The starting design was a 69-residue minibinder against the small subunit of a bacterial acetolactate synthase.

Target sequence: MRRILSVLLENESGALSRVVGLFSQRAFNIESLTVAPTDDPTLSRMTIEAYGDEQVLEQIEKQLHKLVDVFKVISLSDCEHVEREVMLVKVRAQGSSRDELKRLAEIFRGQIVDVTTKSYTIQLVGTKDKLDAFVKALKEESSLIEIVRSGLISLSRGEKNCL

Starting binder: GRRRRRRPVRFHRSVEDDDGNFHSWIIDAVFDDDGNVVYPALSVKSNDLAFILEAASLYIALLARQPRS

This is the structural model for those sequences.
């Protein structure tokens, strides 16, 4: 079972340390963790993508609510939401592969953000499945030199703030 | 004297493991002239808990360098 949790907590090292401590004590799979300050500099928003049994995920959510530094926990996977990841990938682009790599970037609506005689660096913003498909397609055309990929960010759809 | 300015810095680590899984973390930070961290952000894409905890530990250390207020 997949769950996307949005956590509003104090923007402070002790607060984050206590939240991270819960992860190290539990048997569940995290695939993504993002943290950044909100427009209130005393507050941070953490987005967690987690997989596990429903009971384990419910227990983690309950434990997060109990932390004094945590003001709000929302399961975005339970509402209509949007989710995005950002990826930068550097790929070997020599000879005939240069034209094909350019075409792939255009098809996926990615942006070539750097060009050398032997490489392209491509930016892609999208869902996990889109980014995974792009990486698979790139690997069929050439060798990857380096990938840097963000964790997930996510917000509820509609007029109301789920936090 | 020197004008105060903010210095954006990005730290990252990325690796593909033997199973083909990607592990990436990105820490964005802004440093002021006094060496304090302003507006740090963390992003981790990984299914490896040890990798996630490493990134989180680095980010927690940066948060401790924020000015008090």

The binder's third strand paired with the target strand running from Glu31 to Val35. Its first two strands lay against target Ile147 to Ser150, and its helix covered target Leu16 and Val20. All structures and binding outcomes here were computed, and none has been checked by experiment.

## Step 1: Tyr59 to Glu, Leu63 to Ile

On the binder's helix, Tyr59 rested against target Leu16 and Val35, and Leu63 against target Ser13 and Leu16. This form was predicted to grip the target far less tightly. Glu59 only grazed Leu16, Ile63 kept just Ser13, and binder Ile60 lost its packing. A charge probably suited this greasy patch poorly, though either change could have contributed.

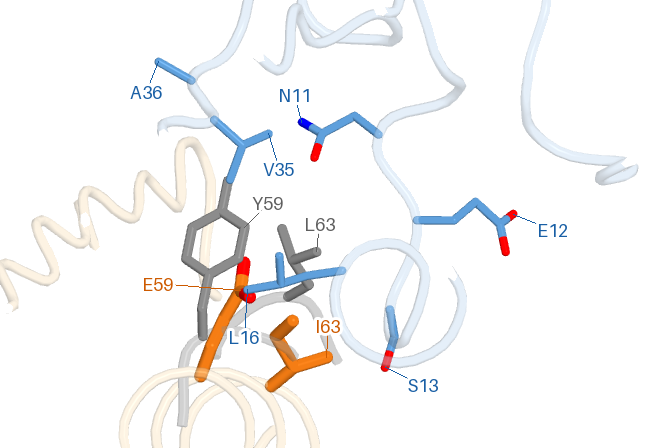
Tyr59 to Glu and Leu63 to Ile near target Ser13, Leu16 and Val35, with old side chains gray, new ones orange and target residues blue. Only one of the repeated predictions is pictured each time, with dashes for its possible hydrogen bonds; the description keeps to bonds found in a majority of the models.

## Step 2: Ser46 to Ile

Ser46, on the third strand, hydrogen-bonded backbone to backbone with target Glu31. Introduced into the running best, Ile produced a large loss in predicted binding. The backbone bond survived while contacts shifted elsewhere, so the branched, nonpolar side chain may have disturbed how the sheet sat.

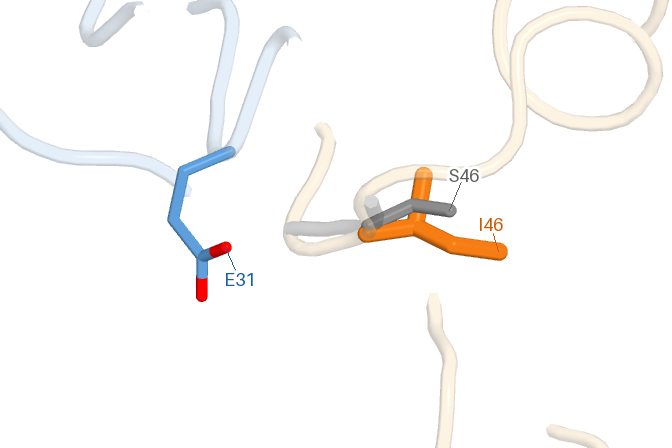
Ser46 to Ile beside target Glu31.

## Step 3: Asn47 to Asp

Asn47, in the following loop, only brushed target Ile30 and Glu31. For the Asp variant, expected binding was on par with the running best's. The new negative charge sat near Glu31, but a loop at the interface's edge could presumably accommodate the repulsion.

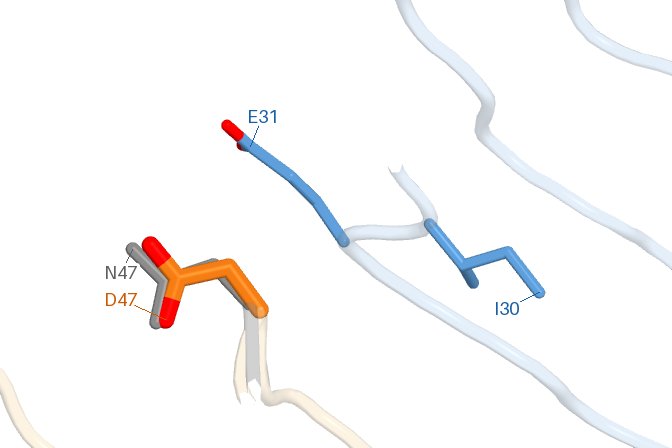
Asn47 to Asp near target Ile30 and Glu31.

## Step 4: Ala56 to Leu

Ala56, on the helix, touched target Val20. With Leu there, predicted affinity rose, and this became the running best. Leu56 kept Val20 and also reached target Leu33, probably filling hydrophobic space that alanine's methyl group had left empty.

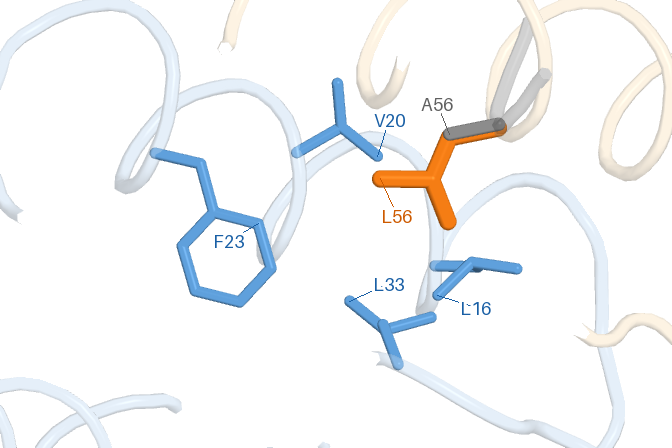
Ala56 to Leu among target Leu16, Val20, Phe23 and Leu33.

## Step 5: Tyr59 to Trp, Gln66 to Arg

Tyr59 lay on target Leu16 and Val35, while Gln66, in the loop after the helix, hydrogen-bonded to target Asn11. Predicted binding went sharply downward. Trp59 kept both partners, but Arg66 lost the hydrogen bond, and binder Ile60 and Leu63 each gave up some packing. The bigger ring may have nudged the helix, although its effect could not be separated from the arginine's.

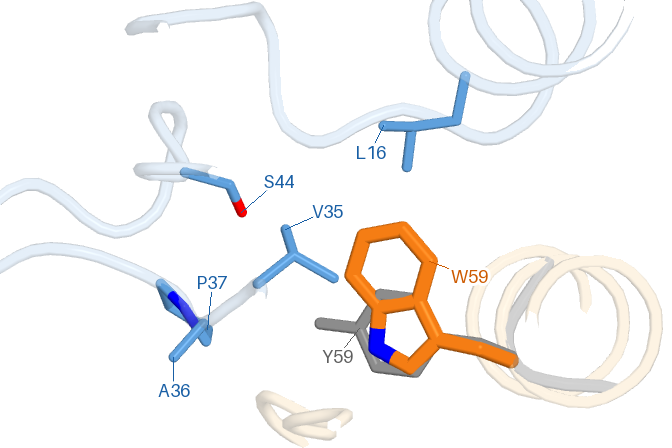
Tyr59 to Trp near target Leu16 and Val35.

## Step 6: Ser46 to Arg

This change again replaced the serine whose backbone paired with target Glu31. In predicted binding, the running best held a wide advantage. The variant could not be placed reliably on the target. Arginine might seem a natural partner for glutamate, but its bulk may not have fitted here.

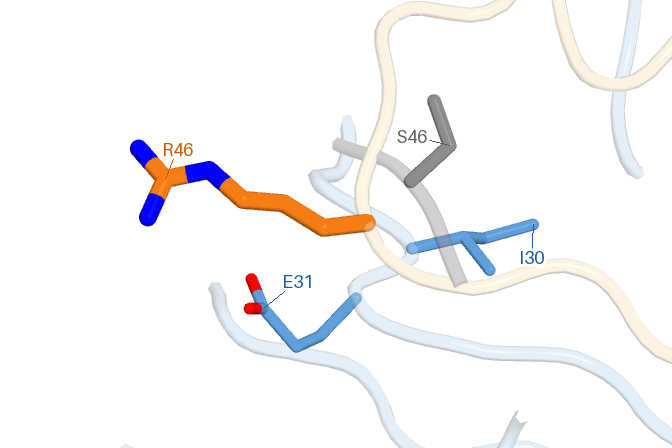
Ser46 to Arg near target Ile30 and Glu31.

## Step 7: Ala41 to Phe, Ser46 to Tyr

Both positions lay on the third strand, Ala41 against target Ala36 and Ser46 opposite target Glu31. This form was predicted to hold the target much more weakly. No dependable binding arrangement emerged. Either aromatic ring could have crowded the paired strands.

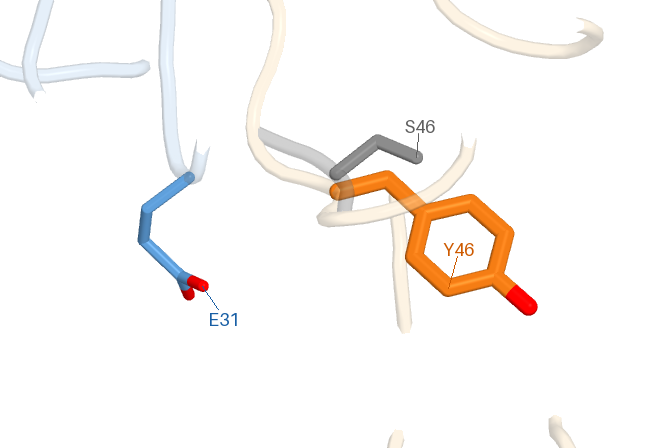
Ser46 to Tyr beside target Glu31.

## Step 8: Leu53 to Trp

In the running best, the helix residue Leu53 made only glancing contact with target Val20 and Ser24. Introducing Trp produced a loss in predicted binding. The ring merely skimmed target Ser17, apparently adding bulk without finding a pocket.

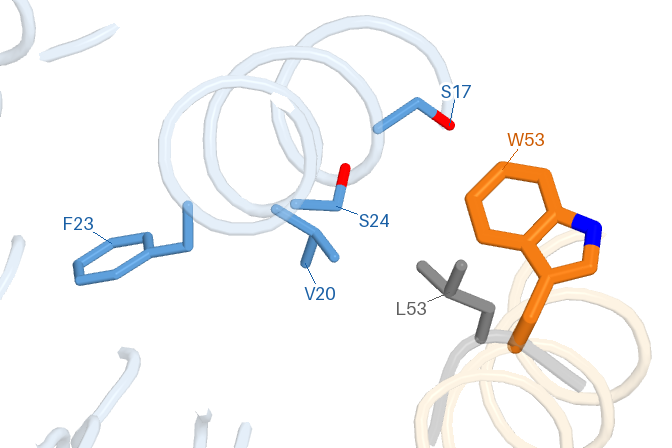
Leu53 to Trp near target Ser17, Val20 and Ser24.

## Step 9: Phe22 to Tyr, Val44 to Pro

Phe22, on the second strand, leaned on target Ile147, and Val44, on the third, paired its backbone with target Leu33. Expected binding was far weaker than the running best's. The complex no longer settled into a trustworthy arrangement. Proline lacks the backbone NH used in strand pairing, making it the likelier cause, though this step alone could not establish that.

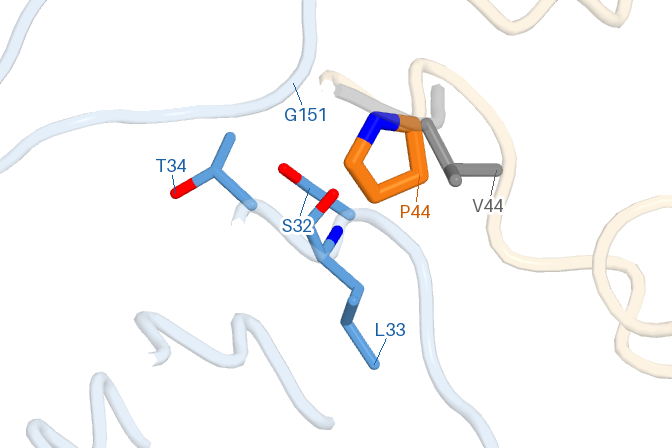
Val44 to Pro near target Ser32 and Leu33, with the variant laid onto the earlier design's pose.

## Step 10: Lys45 to Pro

Lys45, on the third strand, formed salt bridges with target Glu49 and Glu85 and lay against target Arg149 despite their like charges. With Pro there, predicted affinity was greatly lowered. The binder's position became uncertain. Proline removed the positive charge and probably distorted the strand as well.

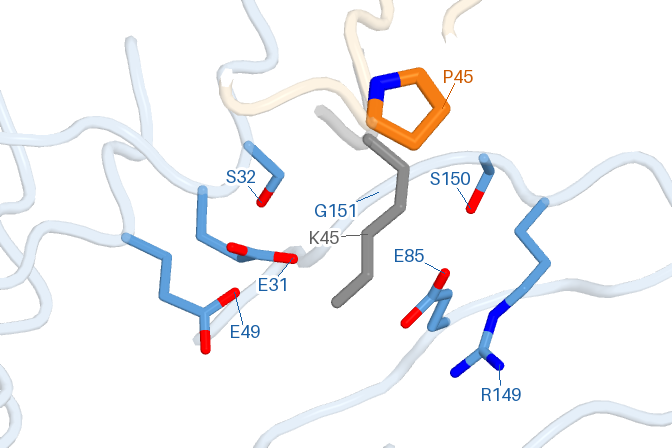
Lys45 to Pro near target Glu49, Glu85 and Arg149.

## Step 11: Ile26 to Trp

Ile26, on the second strand, sat against target Val148. Predicted binding moved in neither direction. Trp26 spread onto target Arg149 and Ser150 too, but covering these polar neighbours evidently added little.

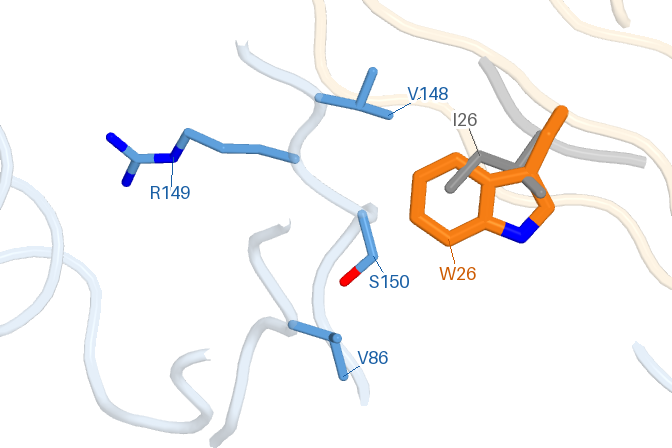
Ile26 to Trp over target Val148, Arg149 and Ser150.

## Step 12: Ser46 to Ala

This change removed only the hydroxyl from the serine paired with target Glu31. In predicted binding, the advantage went to the running best, though by less than with Ile or Arg. The backbone bond remained, so the contacts did not explain the drop. Size alone could not explain it either, which suggested that serine's hydroxyl mattered, perhaps to the binder's local shape.

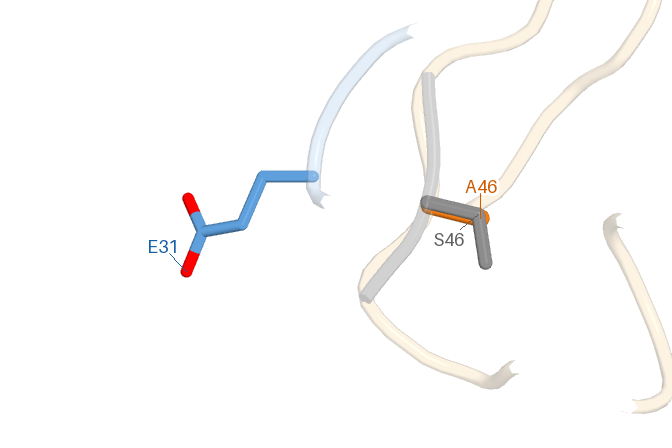
Ser46 to Ala beside target Glu31.

## Step 13: Phe22 to Tyr

Phe22, which rested on target Ile147, was this time changed alone. The Tyr form was predicted to grip about as tightly. Its contact with Ile147 was lighter, at no apparent cost, which pointed to Pro44 as the problem in step 9.

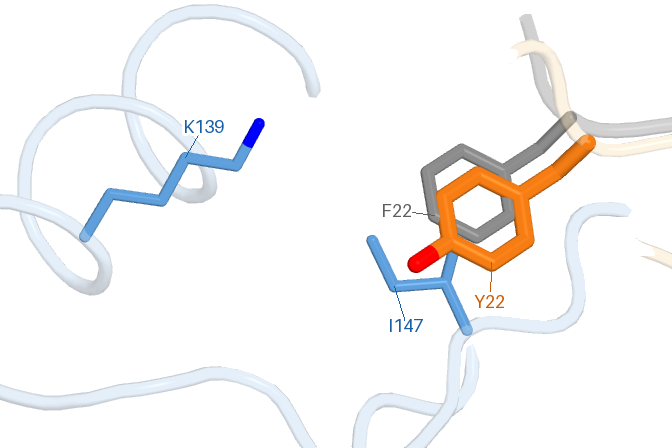
Phe22 to Tyr near target Lys139 and Ile147.

## Step 14: Ile26 to Val

This change shortened the side chain touching target Val148. It produced no net change in predicted binding. Val26 scarcely reached Val148, while binder His12 picked up contact there. With both larger and smaller residues tolerated, position 26 seemed to contribute little.

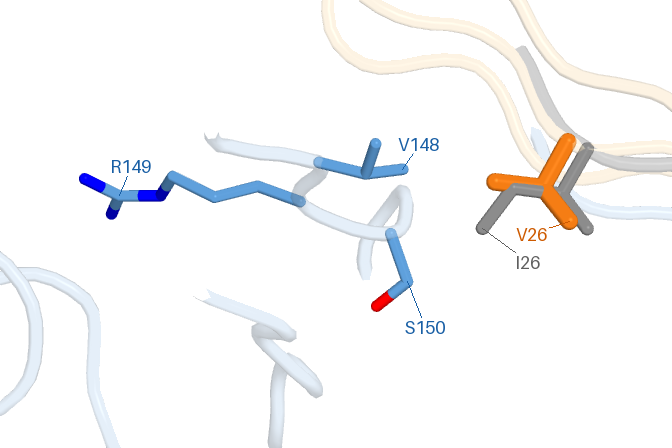
Ile26 to Val near target Val148.

## Step 15: Pro40 to Ala

Pro40, early in the third strand, only grazed target Ala36 and Pro37. For the Ala variant, expected binding was stronger, and it became the running best, retaining Leu56. Ala40 itself hardly touched the target, but neighbouring Tyr39 now settled against Pro37. Removing proline's backbone constraint may have let the strand lie more comfortably.

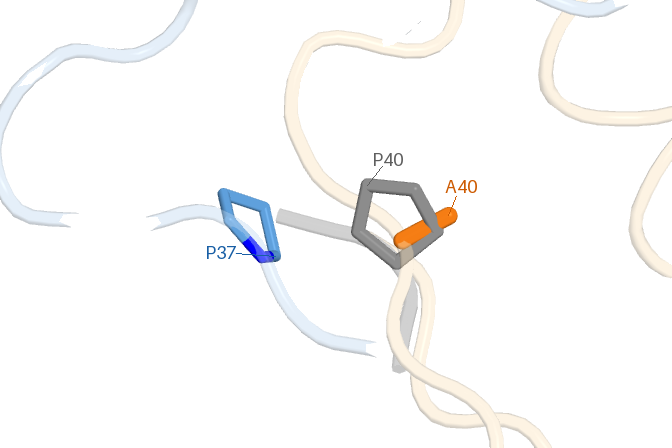
Pro40 to Ala beside target Pro37.

## Step 16: Phe22 to Tyr

Phe22 still lay against target Ile147 in the new running best. With Tyr there, predicted affinity was neither raised nor lowered. The ring kept its contact with Ile147, and the added hydroxyl again appeared to make no difference.

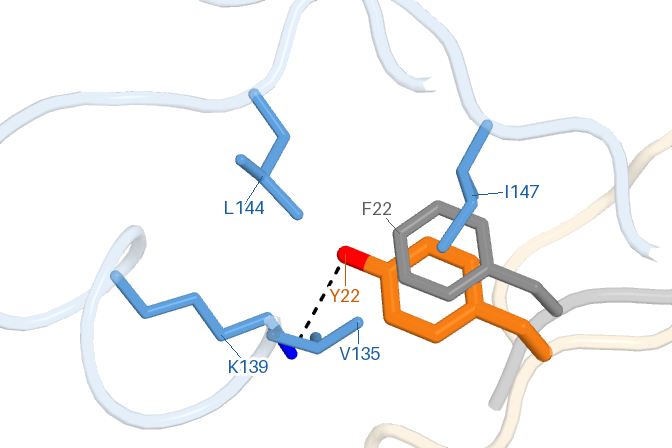
Phe22 to Tyr among target Val135, Lys139, Leu144 and Ile147.

## Step 17: Val44 to Ile, Lys45 to Arg

Val44 paired with the backbone of target Leu33, and Lys45 bridged to target Glu49 and Glu85. Predicted binding went upward, and both changes joined the running best. Ile44 kept the pairing and added packing on Leu33 and a backbone hydrogen bond to target Ser32. Arg45 kept the salt bridges and hydrogen-bonded to the backbone of target Glu31, although it sat near the positive target residues Lys128 and Arg149. Extra hydrophobic bulk and arginine's broader hydrogen bonding could each have helped, but neither was tested alone.

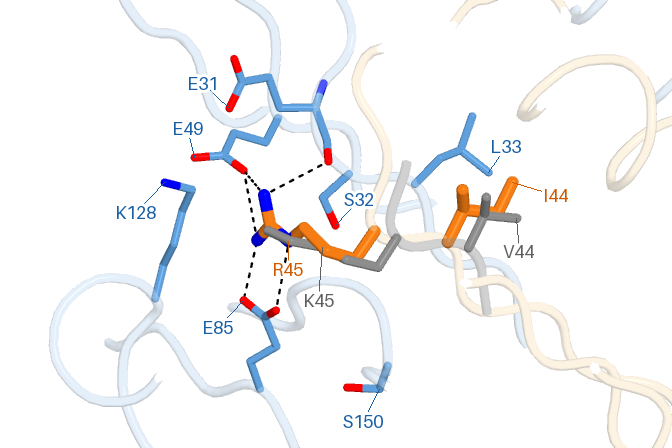
Val44 to Ile and Lys45 to Arg near target Glu31, Leu33, Glu49 and Glu85.

## Step 18: Leu42 to Asn

Leu42, on the third strand, met target Val35 through both backbone pairing and side-chain packing. In predicted binding, the Asn variant tied with the running best, so Leu stayed. Asn42 kept the pairing but lost the packing, while binder Ser43 regained a hydrogen bond to target Gly151. The backbone probably mattered more than the side chain here.

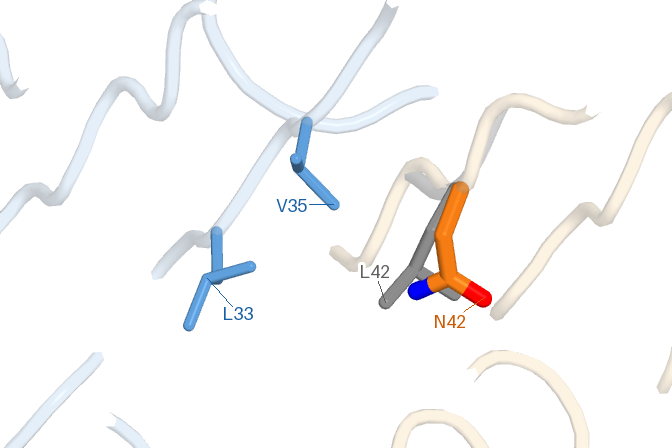
Leu42 to Asn near target Leu33 and Val35.

## What the predictions favor

The best design overall came from step 17 and carried Pro40 to Ala, Val44 to Ile, Lys45 to Arg and Ala56 to Leu. It was predicted to bind far better than the start, with a confidently modelled interface.

Final binder: GRRRRRRPVRFHRSVEDDDGNFHSWIIDAVFDDDGNVVYAALSIRSNDLAFILEALSLYIALLARQPRS

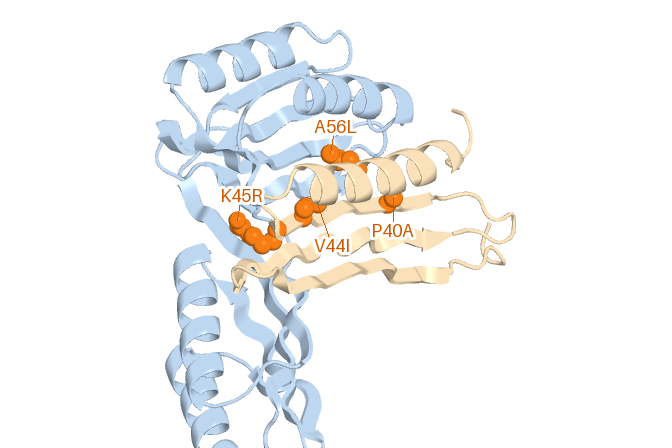
The final complex, with the target pale blue, the binder pale orange and side chains that differ from the start as orange spheres.

The predictions favored an uninterrupted binder strand paired with target Glu31 to Val35. Along it, they preferred Ala over Pro at 40, and Ile44 against target Leu33 together with Arg45 reaching target Glu49 and Glu85. Position 46 did best as serine, since every replacement tried lost ground.

On the helix, they favored Leu56 for the hydrophobic patch at target Val20 and Leu33. They also supported keeping Tyr59 and Leu63 over target Leu16, and Gln66 by target Asn11, although these were only changed in pairs. Binder positions 22, 26, 42 and 47 tolerated the substitutions tried. The main things to avoid, going by these predictions, were proline in the pairing strand, bulky side chains at 46 and tryptophan at 53.